# Reading substitutions in a minibinder for a DUF1836 protein

The target, a DUF1836 domain-containing protein from Bacillota: METVFPGTVIERRGKNAREFLDSVFFATDGIMLSQVRKITALETPALQNWVNRGLVERPDEKMYSKNQLARIILINMLRSVTKNENIGKIMTYINGSATSRDDDIIGEADLYIYICEILDKITFETLLSPDELNILTENTIKDYIEPFGGAHKRLCNGIKMILLYYAASLIKGRADIIMEGIVND

The starting binder, 69 residues long: MLSDEEVDKLFKNLKKYAEIIGKVDENALKEFKELFKNGKATEESIKDYLEKLGLYDEGLFKFMVERIQ

Structure prediction before any mutation:
Amino acid sequence: METVFPGTVIERRGKNAREFLDSVFFATDGIMLSQVRKITALETPALQNWVNRGLVERPDEKMYSKNQLARIILINMLRSVTKNENIGKIMTYINGSATSRDDDIIGEADLYIYICEILDKITFETLLSPDELNILTENTIKDYIEPFGGAHKRLCNGIKMILLYYAASLIKGRADIIMEGIVND
Amino acid sequence: MLSDEEVDKLFKNLKKYAEIIGKVDENALKEFKELFKNGKATEESIKDYLEKLGLYDEGLFKFMVERIQ
């Protein structure tokens, strides 16, 4: 288990992702940019770029919802290893049109919770075995009730894509630390 | 006006939030809870304590101000 929640700078301290998100939104349905930045360490220009490009829905009255925060976190998990265009394709594959909630198959908060649940159990060997990754993913989402036919398969595939890209980001991050140590010595 | 039980729950949740993204300052939390419990919290004191805890957010501020009415 990582010491922080994936895509954030927040220490887990024995809490799961559901507890994390519920605690942030215990009083309100939305948080302001300053709190999003505290959670993610994102700079304002990066987040504004995502909103302007339609990768993240524009906040309502400066307030980011739980699903908007989760979407920002998911994008943050992937951005070091793949382009915003590809991240957009992944999110569109899972939830369809970014401008309509009619064809959404899952709220981003619930997606993030499933991903964190899998990351808590997964080994590198399981991640690199397509059959084992599929079995673990299917078992984790077994309580998912699809809103329409095909949604379950789409969710499973989306989760596996995110897990693989995120694992790549962690590997890259470790290599970057070693490289930085060489340069600064 | 919240009951003692409602204040206890509110401040338990506030402490959890401070543990996640804020500053866990036990004295500030205790002082803030006392003001709330005794009906002495004001808009200004709510803002000041939320800032001390690193939790200031306009939504949370308004939520808490509504609870002192």

The target site combines helical residues, including F20, V24, Q35, K38 and I39, with loop residues, including I10, K15, F26, A27 and M32. The binder meets it with helix 1, helix 4 and the loop preceding helix 4. All structures and outcomes here are computed, and none has been checked by experiment.

## 1. I20->V and L55->A

Is this mutant predicted to bind less well than the starting design?

Result: No, about as well, so the start stays. In helix 1, valine keeps target F20 and trades target I10 for V24. In the loop, position 55 loses its backbone hydrogen bond to target Q35. Together, the smaller side chains seem tolerated.

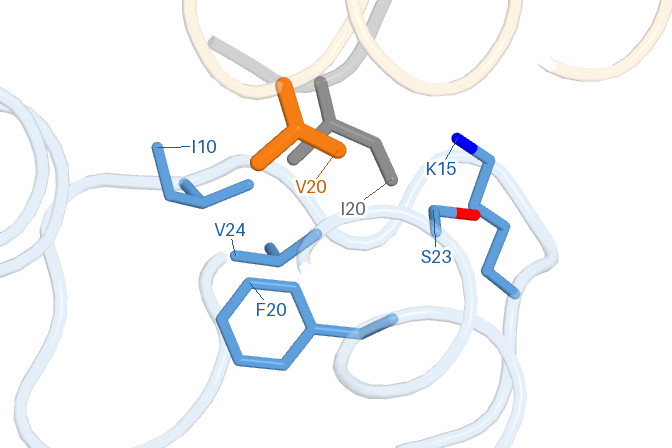
I20->V near target I10, F20 and V24, with the old side chain gray, the new one orange and target residues blue. In every panel, a dashed line is a polar contact in that particular model; some don't hold up in repeat predictions, and the text doesn't count them.

## 2. L55->R and L60->M

Quick check: predicted gain, loss or wash?

Result: A large loss. The mutant has no reliable placement on the target. Binder L55 bonds to target Q35 through its backbone, and L60 in helix 4 rests against target F26. The added charge or the more flexible methionine could be responsible.

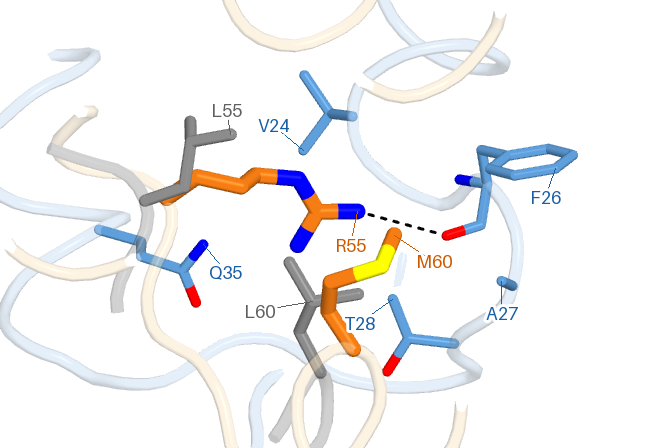
L55->R and L60->M near target F26, A27 and Q35.

## 3. F63->L

Does this substitution change the binder's modelled hold?

Result: Yes, it weakens. F63 in helix 4 covers target A27, and with leucine the binding position becomes uncertain. Alanine offers little surface, so a broad ring may be needed to reach it.

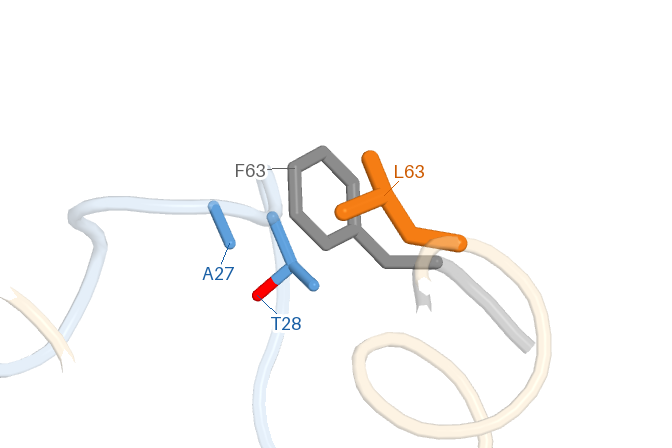
F63->L beside target A27 and T28.

## 4. N13->G

Is this mutant expected to bind less well than the best design so far?

Result: No, it binds better and is carried forward. In helix 1, asparagine lies against target F26, which glycine only grazes. Binder L55 also loses its bond to target Q35. Lost contacts do not explain a gain, though removing a polar group beside the ring may help.

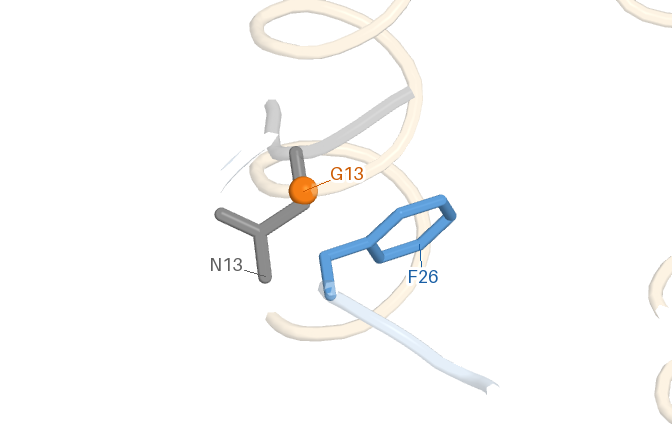
N13->G beside target F26.

## 5. G13->K

Does the prediction show a gain, a loss or a wash?

Result: A loss. Lysine restores contact with target F26, while binder F63 loses target T28. Both asparagine and lysine touch the ring and fare worse than glycine, suggesting that this spot prefers room to a polar side chain.

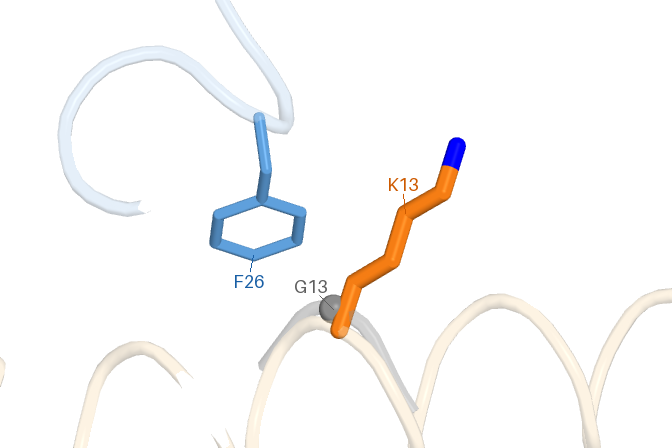
G13->K beside target F26.

## 6. L14->E and D57->F

With these swapped in, is the predicted hold any different?

Result: Yes, it is far weaker, with no dependable binding arrangement. L14 in helix 1 lies against target F26. Loop residue D57 touches target M32 and Q35 and hydrogen-bonds to the M32 backbone. Glutamate may put charge into an oily contact, or phenylalanine may crowd the loop.

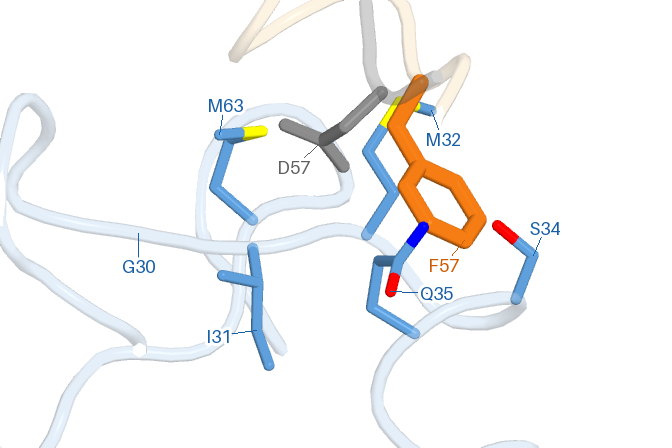
D57->F, laid onto the earlier design's pose, near target M32, S34 and Q35.

## 7. G59->P

Is binding predicted to fall below the best design so far?

Result: No, it improves, and P59 is kept. Early in helix 4, glycine skims target T28, M32 and M63. Proline sits against these and target G30, probably adding nonpolar surface while stiffening the backbone. Binder L10 gains target F26, and I21 gains a backbone hydrogen bond to target K38. Binder Y56 loses its bond to target Q35, and F63 loses target T28.

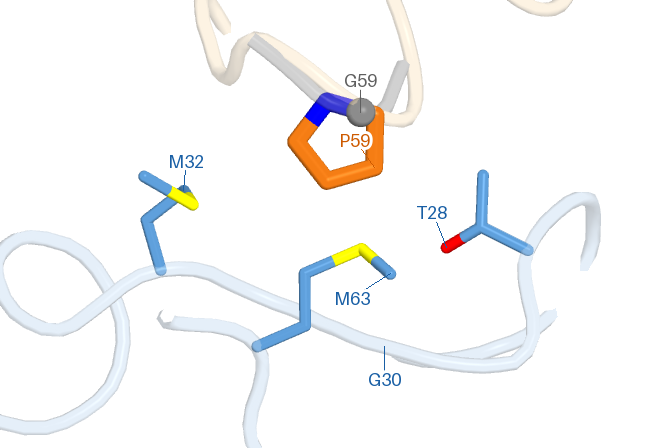
G59->P among target T28, G30, M32 and M63.

## 8. G54->R

What is the computed verdict: gain, loss or wash?

Result: A wash, so glycine stays. Either loop residue hydrogen-bonds to target K38 through the backbone, which may explain why the side chain matters little. Binder I21 picks up target I39 without clear benefit.

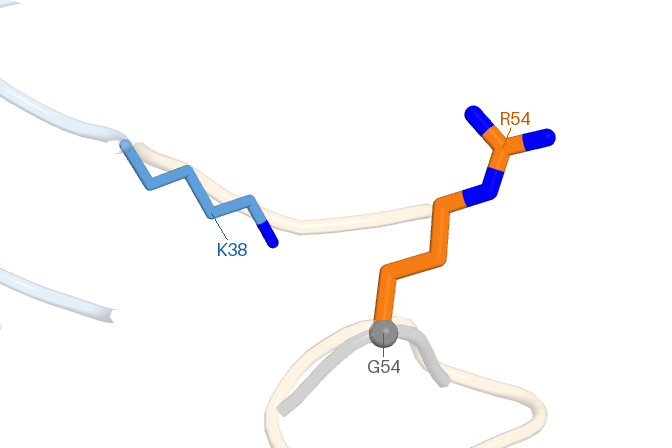
G54->R beside target K38.

## 9. Y17->M

Does the binder hold on any differently in the model?

Result: Yes, far more weakly, and its placement becomes unreliable. Y17 in helix 1 contacts target S23, V24 and F26 and hydrogen-bonds to target Q35. Methionine has neither ring nor hydroxyl, so tyrosine's combination of broad packing and a polar tip probably anchors the interface.

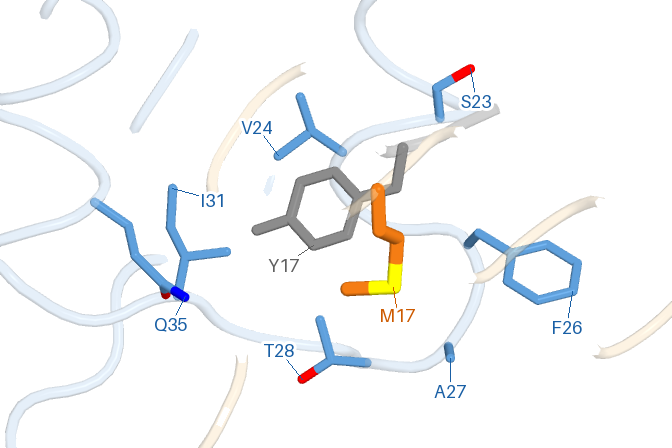
Y17->M near target S23, V24, F26 and Q35.

## 10. F11->I and I21->F

Should we expect weaker binding than from the best design so far?

Result: No, predicted binding is stronger, and both substitutions are kept. Both lie in helix 1, where position 11 makes no lasting target contact either way. Position 21 leaves target I10 for V24, Q35 and I39, retaining its backbone bond to target K38.

Binder I20 gains target I10, S23 and V24 but loses K15. Binder Y17 loses target S23, and G54 its bond to target K38. The new ring plausibly fills a nonpolar patch, although neither substitution is tested alone.

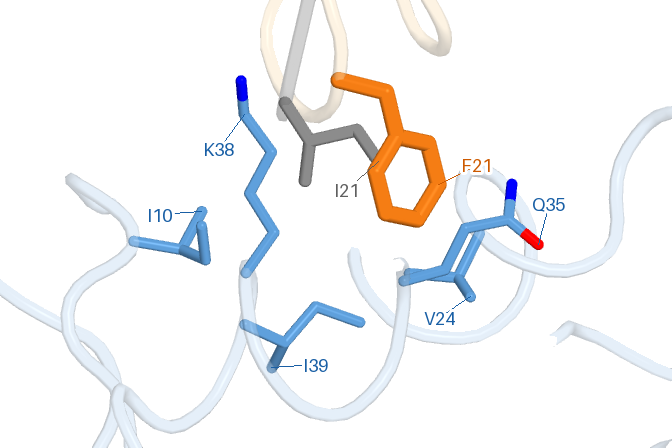
I21->F among target V24, Q35, K38 and I39.

## 11. L55->V and D57->T

Is this pair a predicted gain, loss or wash?

Result: A gain, and both loop substitutions go forward. Position 55 has no persistent target contact before or after. D57 by now only brushes target M32 and Q35, whereas threonine settles against M32. Binder L10 and F63 lose target F26. An uncharged, methyl-bearing side chain may suit methionine better, but valine could also help by shaping the loop.

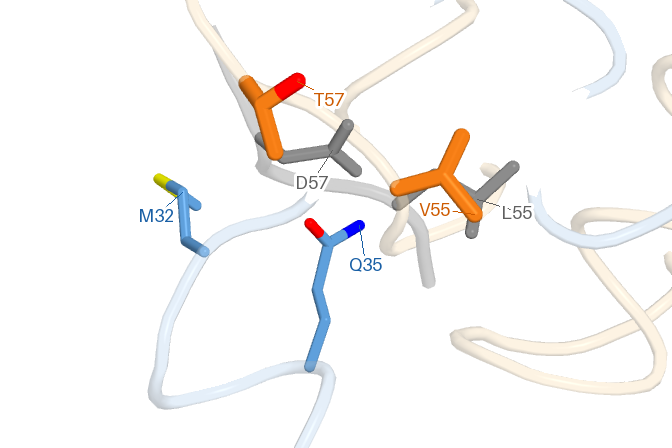
D57->T and L55->V near target M32 and Q35.

## 12. K16->P and N38->A

Do these substitutions alter the expected hold?

Result: Not really, and neither is kept. In helix 1, lysine grazes target K15 and S23. Proline rests against S23, but binder I20 loses that contact. Binder position 38, in helix 2, stays off the interface.

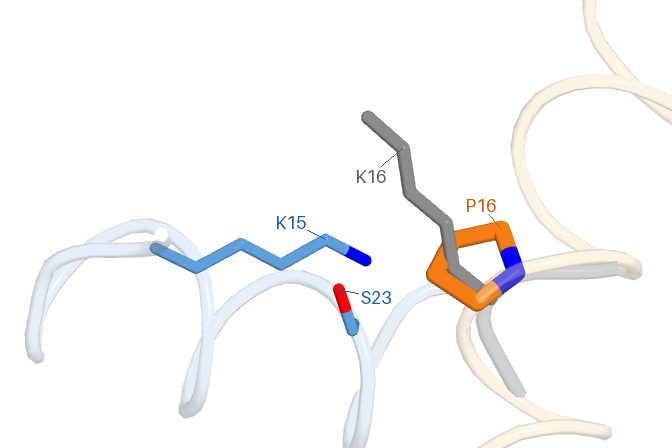
K16->P near target K15 and S23.

## 13. K16->P

Is this single mutant predicted to bind less well than the best design so far?

Result: No, about as well, and lysine stays. Target S23 again passes from binder I20 to P16, so the gain and loss may simply cancel.

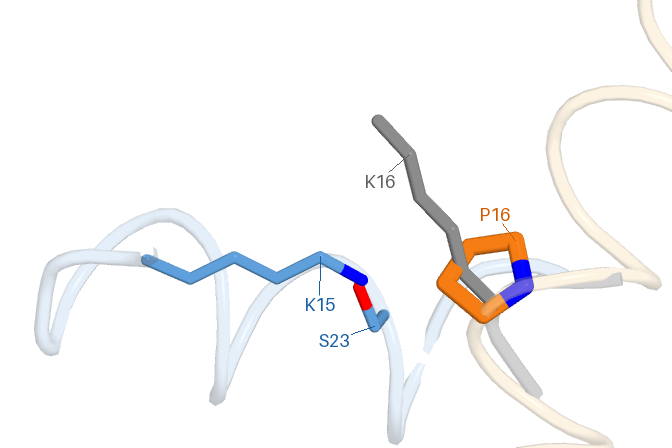
K16->P beside target K15 and S23.

## 14. K37->Y

Quick check on the prediction: gain, loss or wash?

Result: A wash, and it is not kept. Neither residue at this helix 2 position steadily contacts the target, so the ring apparently has nothing there to grip.

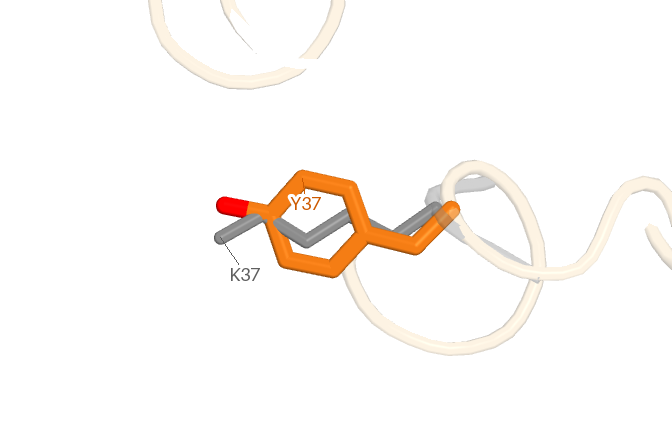
K37->Y, with no target residue close enough to draw.

## 15. F32->L and S45->T

Does this pair change the modelled hold?

Result: Not really, so neither is adopted. These binder positions, in helices 2 and 3, lack stable target contacts before and after, and the substitutions largely preserve their chemistry.

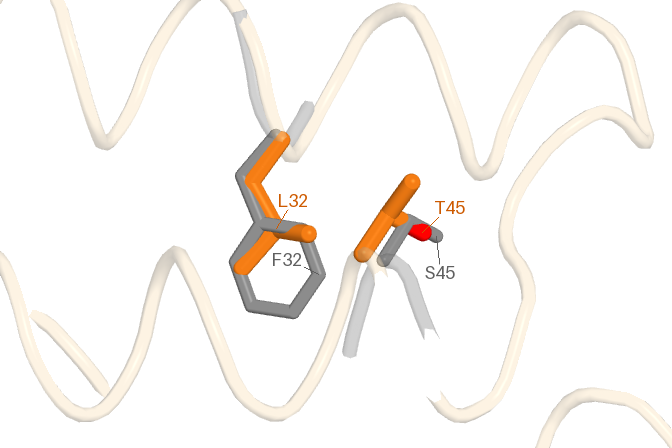
F32->L and S45->T, with no target residue near enough to show.

## 16. K16->P and E43->P

Is this mutant expected to bind less well than the best design so far?

Result: No, about equally, so nothing changes. Binder P16 again turns a glancing touch on target S23 into closer contact, without evident benefit. Position 43, in helix 3, remains off the interface.

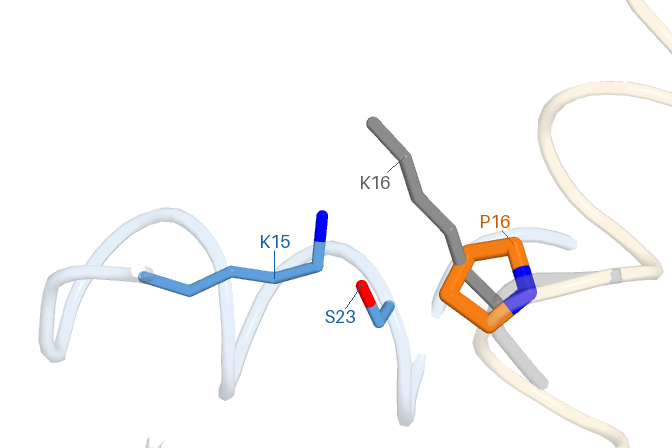
K16->P next to target K15 and S23.

## 17. I20->Q and F63->I

Do these amount to a predicted gain, loss or wash?

Result: A large loss, with no trustworthy placement. Binder I20 nestles against target I10, F20, S23 and V24, a mostly nonpolar patch likely to disfavor glutamine. Binder F63 covers target A27, and losing its ring already hurts in mutant 3. Both substitutions may contribute.

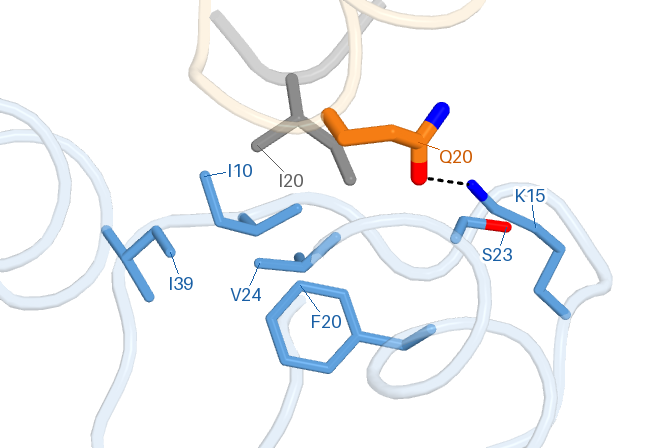
I20->Q among target I10, F20, S23 and V24.

## What this target wants

The best design is mutant 11, carrying F11->I, N13->G, I21->F, L55->V, D57->T and G59->P. Its interface is confidently modelled, and it is predicted to bind far better than the start.

Its sequence: MLSDEEVDKLIKGLKKYAEIFGKVDENALKEFKELFKNGKATEESIKDYLEKLGVYTEPLFKFMVERIQ

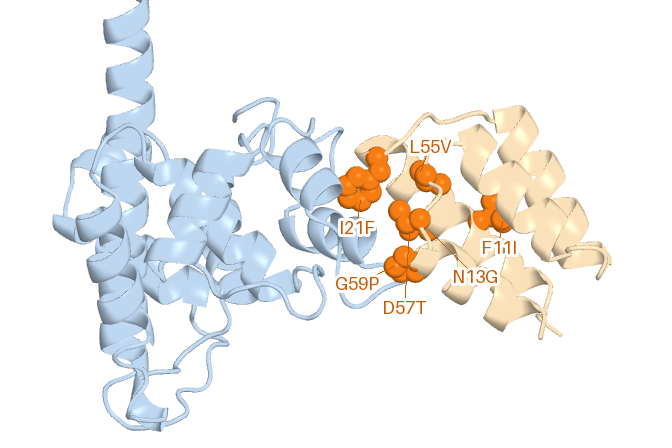
The final complex, with the target pale blue, the binder pale orange and side chains that differ from the start as orange spheres.

The predictions favor a largely nonpolar face. Binder Y17 supplies a ring against target V24 and F26 and a hydrogen bond to Q35. Binder I20 and F21 cover the patch running from target I10 and F20 through V24 to I39, with F21's backbone bonding to target K38. Binder L14 and L60 flank target F26, while binder E19 forms a salt bridge with target K15.

Around helix 4, they favor compact T57 against target M32, rigid P59 against target M63, and aromatic F63 over target A27. Single substitutions give the clearest support for G13, Y17, P59 and F63, while F21 and T57 improve the design only as parts of pairs.

The predictions argue against replacing the rings at binder positions 17 and 63, or putting asparagine or lysine at 13. Less certainly, they disfavor charge at 14 or 55, glutamine at 20, methionine at 60 and bulk at 57. The changes tried at 16, at 54 and in helices 2 and 3 make little predicted difference.